# Minibinder design against a cytoplasmic protein

The target is a cytoplasmic protein, or possibly one domain of it.

Target sequence: MEYSQEMKNRLKRLEGQVRGVIRMMEEEKHCKDVVTQLSAVRSAVDRAMGYIVAKNLESCIREANEEGRNAEEAIQEAVNMIVKSR

Starting binder: MDIEKIVEKLLRLIRSGNEEELKEFLTVFIQAAGDIEDEEVLDEIFNRLKKVVRKEIKKEKDKKAKKFLKLVLKILEKAHKTLKKELKASQ

Backbone model:
Amino acid sequence: MEYSQEMKNRLKRLEGQVRGVIRMMEEEKHCKDVVTQLSAVRSAVDRAMGYIVAKNLESCIREANEEGRNAEEAIQEAVNMIVKSR
Amino acid sequence: MDIEKIVEKLLRLIRSGNEEELKEFLTVFIQAAGDIEDEEVLDEIFNRLKKVVRKEIKKEKDKKAKKFLKLVLKILEKAHKTLKKELKASQ
């Protein structure tokens, strides 16, 4: 699958968020604040996976529409990815 | 999870003809359905959605739109089977 620069940029932003959590720990921030920020990181990961999965589903639909060959396998692969992304 | 609200939203999206929004709906729905632990609930919601899509396929006159709805049905069928398999494996 070809990954866009936008998808890679989402992961770069997520990397910064993780670094931010480490900094909060080094600054001895209250655990409640650290956990809240970690929850935000988890949500960002979920959104990144959802974005990737949605783009993959679009590609599978396009390929099935254009080729007509073995659409069943492409659809199953997309479904597996959606199920795994939770 | 409110089955009736999910069915209503699916119908609205199908009738709008907005394929992109329908694809996003399917992705979000299947992700959420992965958290269903009750096999009877899982079967009930997927069977309701499949029935809705089958009915809309019969009514659809546009060849391209009909093909897309058949793809939607196929996605629901495979997701249902995959999630049931995972549910049994986790018991």

All structures and binding effects described here are computed predictions, not measurements.

Step 1. I75W replaces an isoleucine in binder helix 4 that only grazes target L57, I75 and V79. Predicted affinity falls, and the starting design remains the parent. The variant cannot be placed reliably on the target, perhaps because tryptophan is too bulky for this hydrophobic spot.

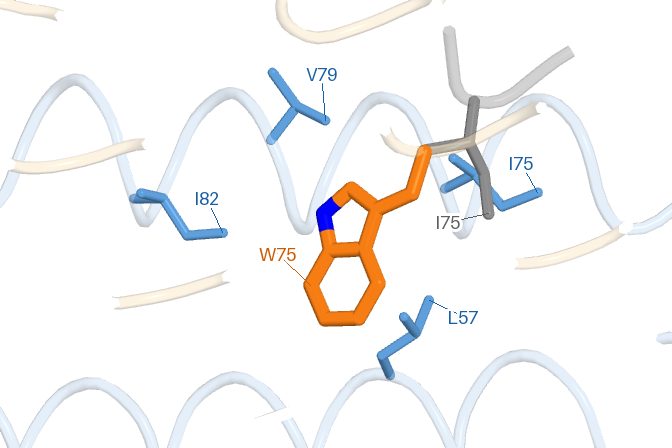
Binder I75W near target L57, I75, V79 and I82, with the old side chain gray, the new one orange and target residues blue. Here and below, any dashes link polar atoms that lie close in one sampled model; the text counts only contacts that most of the models share.

Step 2. K74R/I75W pairs the same tryptophan with a change at binder K74, which lies against target I75 and forms a salt bridge with target E72. The pair is predicted to be damaging and is dropped. Again no dependable pose emerges. Arginine does not rescue the tryptophan, and its own effect is unknown.

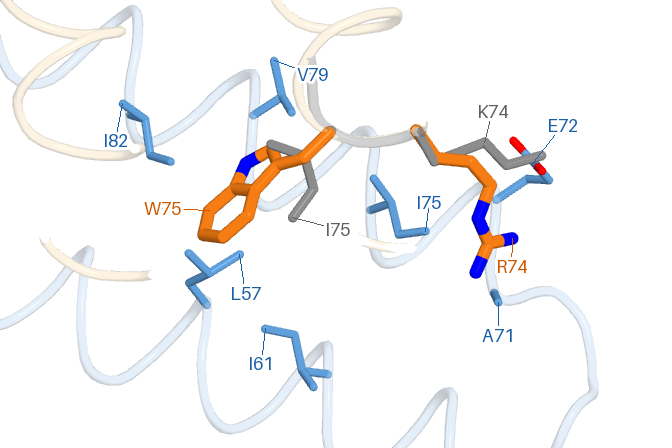
Binder K74R/I75W laid onto the parent's pose, near target L57, I61, E72 and I75.

Step 3. T82A removes the helix 4 hydroxyl that hydrogen-bonds to target Q76. By the model, the variant is less likely to bind, so threonine stays. Its placement is uncertain, but the result suggests that this hydrogen bond helps position the helix.

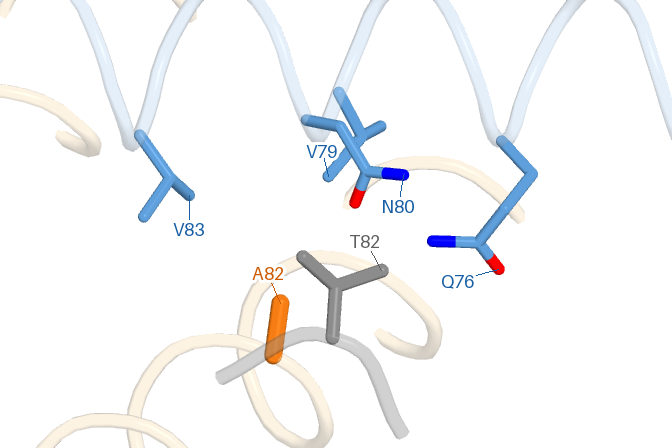
Binder T82A with target Q76, V79, N80 and V83.

Step 4. F68M changes a helix 4 phenylalanine that just brushes target I61. Computed binding goes down, and the parent is unchanged. The model finds no convincing pose, and so light a contact does not explain the loss.

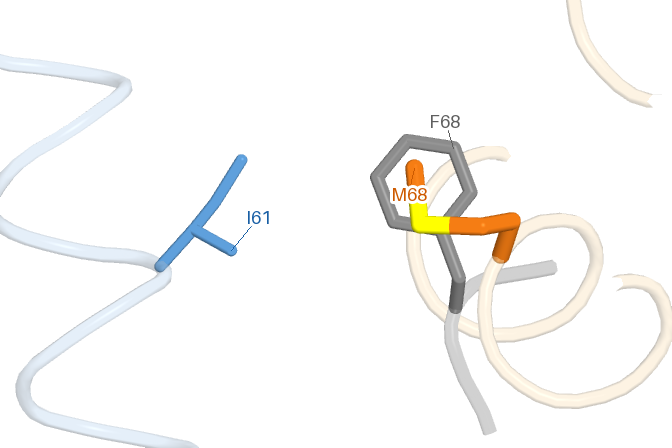
Binder F68M laid onto the parent's pose, beside target I61.

Step 5. T27F/K78A alters both contacting helices. Binder T27, in helix 2, rests on target I82, while binder K78, in helix 4, lies along target E72, I75 and Q76 and pairs with the charge of E72. Predicted affinity rises, and this becomes the parent. F27 spreads over target D46, M49, G50 and I82, whereas binder A78 makes only faint contact. Binder K23 gains target A54, and binder A79 gains target V79. The salt bridges from binder K74 and K78 to E72 both disappear. Added hydrophobic packing plausibly outweighs them, though neither substitution is tested alone.

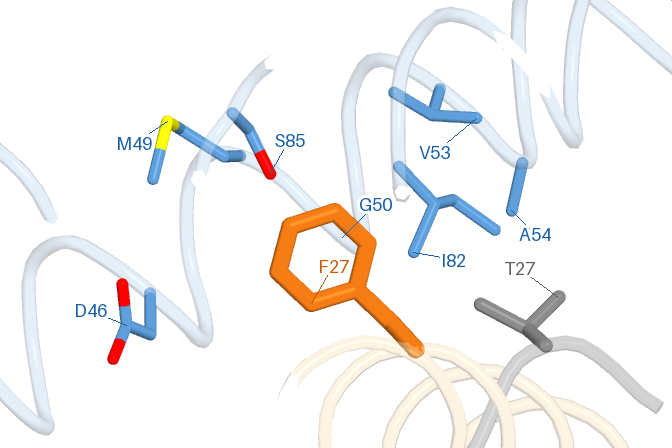
Binder T27F among target D46, M49, G50, V53, A54 and I82.

Step 6. K23R/L83M changes binder K23, which touches target A54 and forms a salt bridge with E58 close to the like-charged K55, and binder L83, which sits on target V83. The combination is computed to be unfavorable and is not kept. Both substitutions are conservative, and with no trustworthy pose the loss cannot be traced to either.

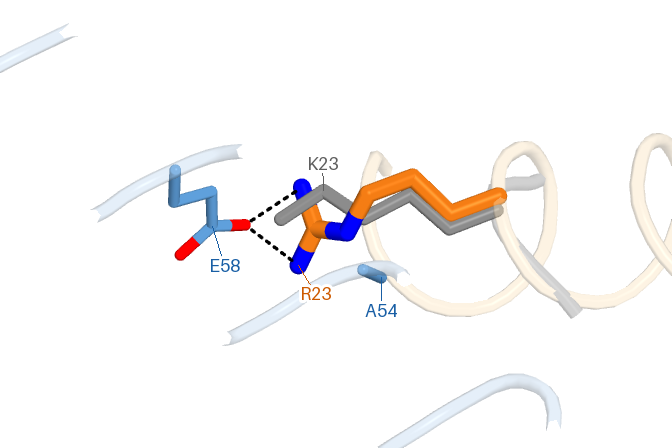
Binder K23R beside target A54 and E58.

Step 7. A32R puts a long, positive side chain at a helix 2 position with no lasting target contact. Computed binding goes up sharply, giving a new parent. R32 forms a salt bridge with target D46. Binder F27 moves off D46 and M49 to gain V53 and A54, binder K23 leaves A54, and binder E24 settles against target Y51. The likely benefit is a charged partner for D46, along with a more hydrophobic setting for the ring.

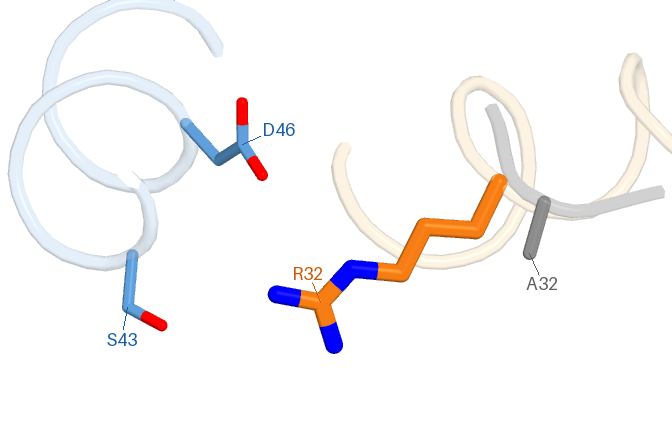
Binder A32R with target S43 and D46.

Step 8. E24Q neutralizes a helix 2 glutamate that forms a salt bridge with target R10 and leans on target Y51. Predicted affinity falls, so E24 stays. Glutamine keeps the Y51 contact but loses the salt bridge. Since the two side chains are nearly the same size, charge is the probable difference.

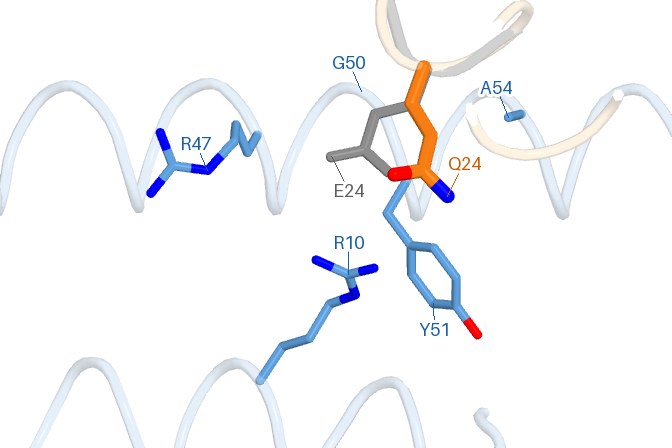
Binder E24Q near target R10, R47, G50 and Y51.

Step 9. F27P/K67S replaces the binder ring that covers target V53, A54, L57, A78 and I82, plus a helix 4 lysine with no stable target contact. The model rates the variant less likely to bind, and it is set aside. P27 reaches only A54 and L57, and S67 remains off the interface. The pose shifts: binder E20 trades target K55 for R62, and binder E24 loses R10 and Y51. Proline is the likelier cause, since it removes the ring and tends to disrupt helices, but it is not isolated.

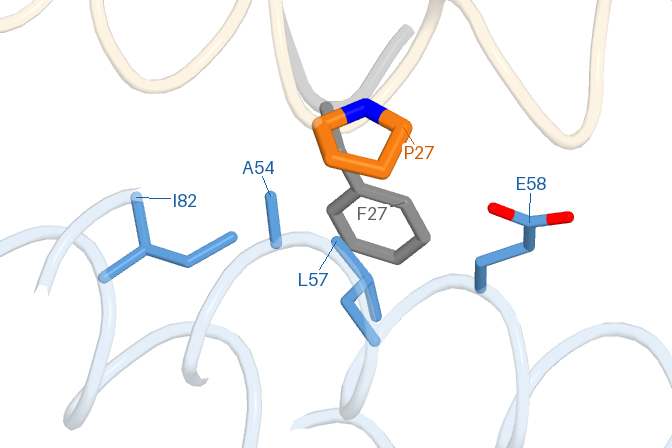
Binder F27P, with the parent laid onto the new pose, near target A54, L57, E58 and I82.

Step 10. E24D shortens the binder's acidic contact with target R10 and Y51 by one carbon. The substitution is predicted to be damaging, and the parent stands. D24 pairs with target R47 instead. Binder F27 slides from A54 and L57 back toward D46, M49 and G50, and binder E20 loses its salt bridge with K55. Together with step 8, this suggests that position 24 needs both glutamate's charge and its reach.

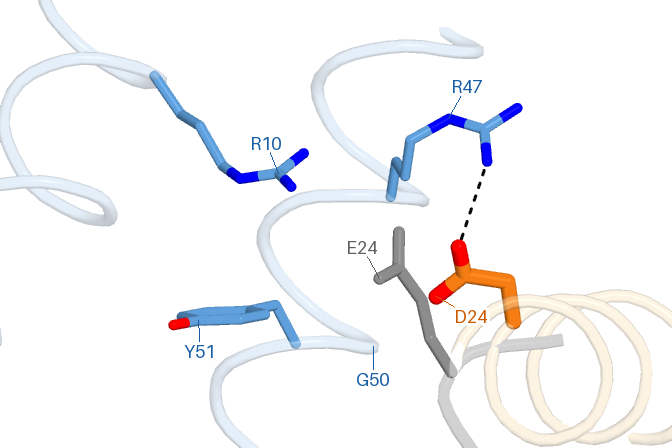
Binder E24D near target R10, R47, G50 and Y51.

Step 11. Q31K changes a helix 2 glutamine that lies on target I82 and hydrogen-bonds to target S85. It is predicted to be advantageous and is carried forward. K31 keeps I82, hydrogen-bonds to the S85 backbone, adds packing against D46 and M49, and joins binder R32 in pairing with D46. Lysine seems to suit this mixed surface, with its carbon chain on the hydrophobic residues and its charged tip at the aspartate.

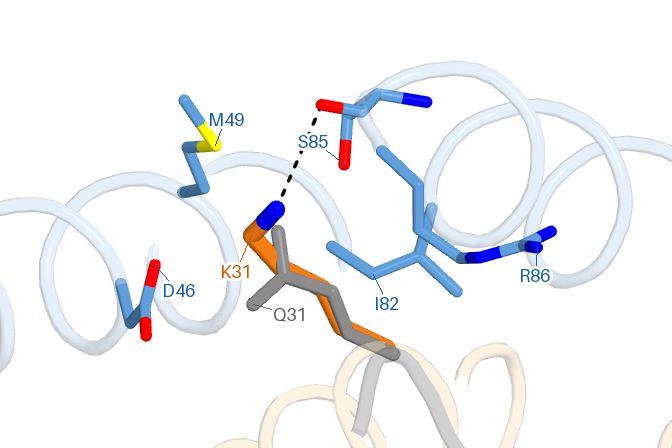
Binder Q31K with target D46, M49, I82, S85 and R86.

Step 12. K31Y/T82D replaces that lysine, with its links to target D46 and S85, and binder T82, which hydrogen-bonds to target Q76 and touches V79. Computed binding goes down, and neither substitution is kept. Y31 packs against D46, M49, I82 and R86 and makes a backbone hydrogen bond with R86, but it cannot form the salt bridge. D82 loses Q76 and places a charge against the hydrophobic V79 and V83. Binder E86 also loses its salt bridge with target R86. Either substitution could account for the decline.

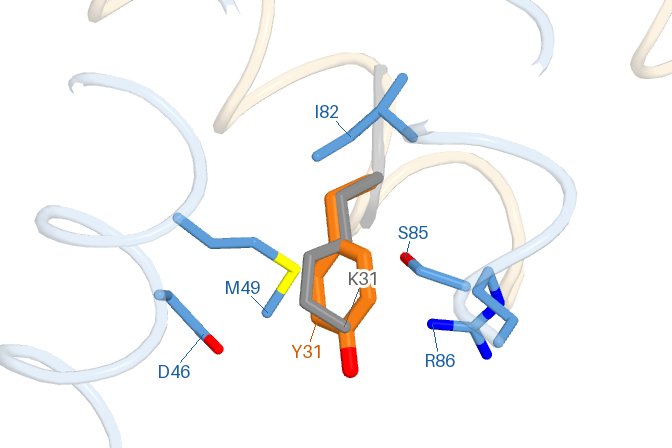
Binder K31Y with target D46, M49, I82, S85 and R86.

Step 13. V28E/I75A changes binder V28, which rests against target D46 and R47, and binder I75, which now sits on target L57. Predicted affinity falls steeply, leaving the parent in place. E28 brings a negative charge close to D46, and A75 no longer reaches L57. Binder E20, E24 and F27 lose target K55, Y51 and V53, respectively. Repulsion and lost packing may both contribute, in unknown shares.

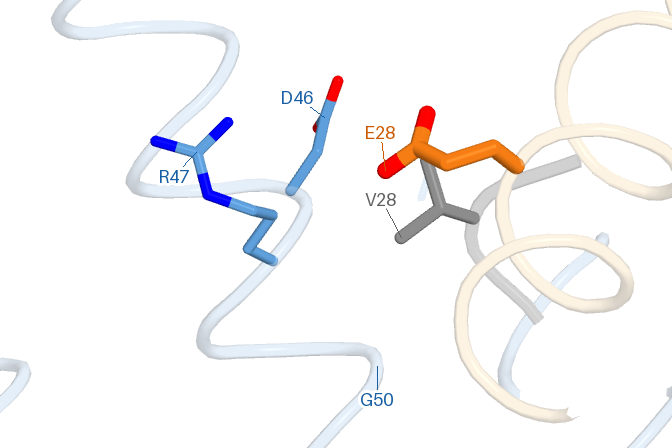
Binder V28E near target D46, R47 and G50.

Step 14. E24Q is tried on the parent that carries K31, where binder E24 still contacts target R10 and Y51. It is computed to be strongly unfavorable and is discarded. Q24 touches G50 and Y51 but has no salt bridge to R10, which again points to the charge. The contacts do not explain why the penalty exceeds that in step 8.

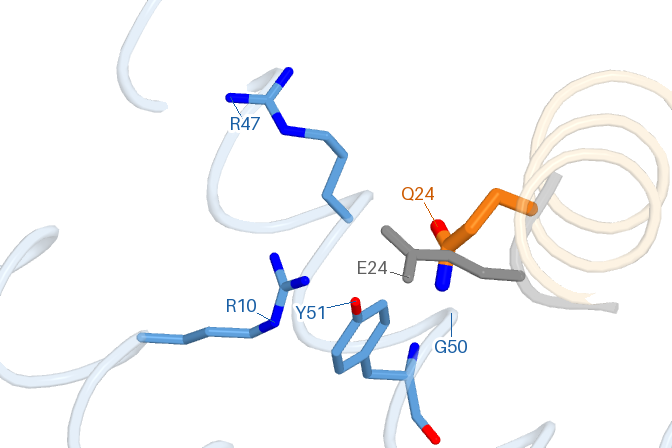
Binder E24Q on the K31 parent, near target R10, R47, G50 and Y51.

Step 15. D35A removes a helix 2 aspartate that forms a salt bridge with target R86. The substitution is predicted to be tolerated, with essentially no change, and the parent is retained. A35 makes no consistent target contact. The salt bridge appears dispensable, perhaps because binder G34 and E86 can also engage R86.

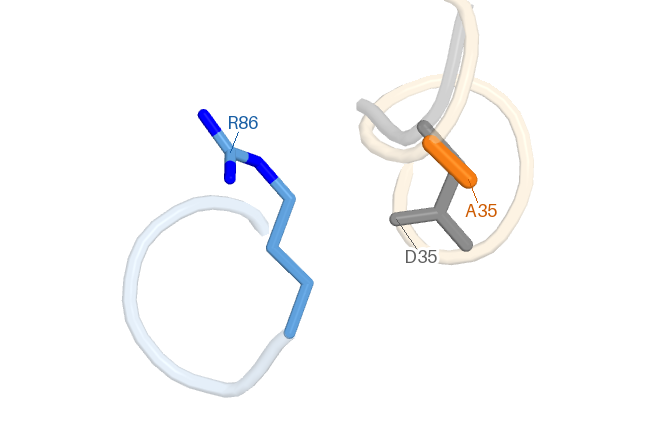
Binder D35A beside target R86.

Step 16. K23L/D35N changes binder K23, by now only skimming target A54 and E58, and the same aspartate that pairs with target R86. By the model, the variant is more likely to bind, and it becomes the parent. L23 packs against E58, while N35 keeps only a slight contact with R86. Binder E24 gains G50, binder K31 gains packing on R86, and binder E20 is no longer close to the like-charged E58. Step 15 hints that leucine supplies the gain, but asparagine is not alanine, so the credit remains uncertain.

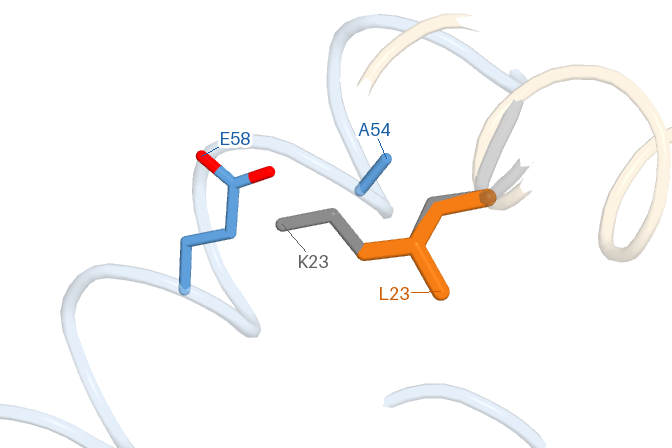
Binder K23L beside target A54 and E58.

The best design comes from step 16 and carries K23L/T27F/Q31K/A32R/D35N/K78A. Its predicted binding is far better than that of the starting design, and its interface is modelled with confidence.

Final binder: MDIEKIVEKLLRLIRSGNEEELLEFLFVFIKRAGNIEDEEVLDEIFNRLKKVVRKEIKKEKDKKAKKFLKLVLKILEAAHKTLKKELKASQ

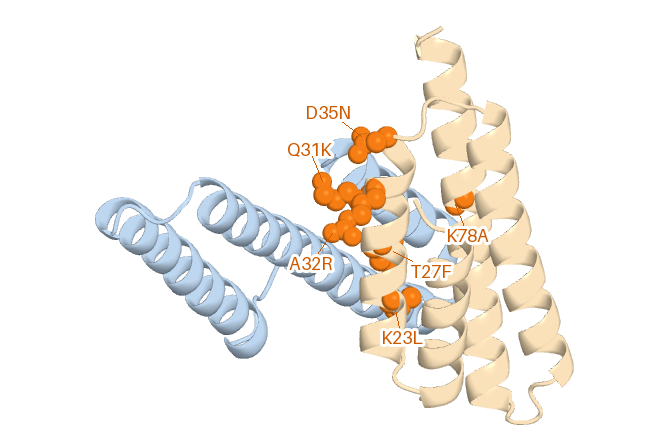
The whole final complex, with the target pale blue, the binder pale orange and side chains that differ from the start as orange spheres.

The predictions favor a binder whose helix 2 combines a hydrophobic center with matched charges on either side. Phenylalanine at binder position 27 covers target V53, A54, L57, A78 and I82, supported by binder I30 on I82. On one side, long positive side chains at positions 31 and 32 pair with target D46, and each improves predicted binding when introduced alone. On the other, position 24 needs glutamate to reach target R10 and Y51, while binder E20 pairs with target K55. Leucine at 23 and alanine at 78 fit, though each arrives with another substitution, and position 35 does not need its charge.

Along helix 4, the predictions favor keeping aliphatic side chains at binder positions 71, 75 and 83, facing target L57, I61, I75 and V83. They also favor threonine at 82 for its hydrogen bond to target Q76, and phenylalanine over methionine at 68. They argue against tryptophan at 75, alanine at 82, and a neutral or shorter replacement at 24. Proline at 27, an acid at 28 beside target D46, tyrosine at 31, alanine at 75 and aspartate at 82 also look best avoided, though that evidence comes only from paired substitutions.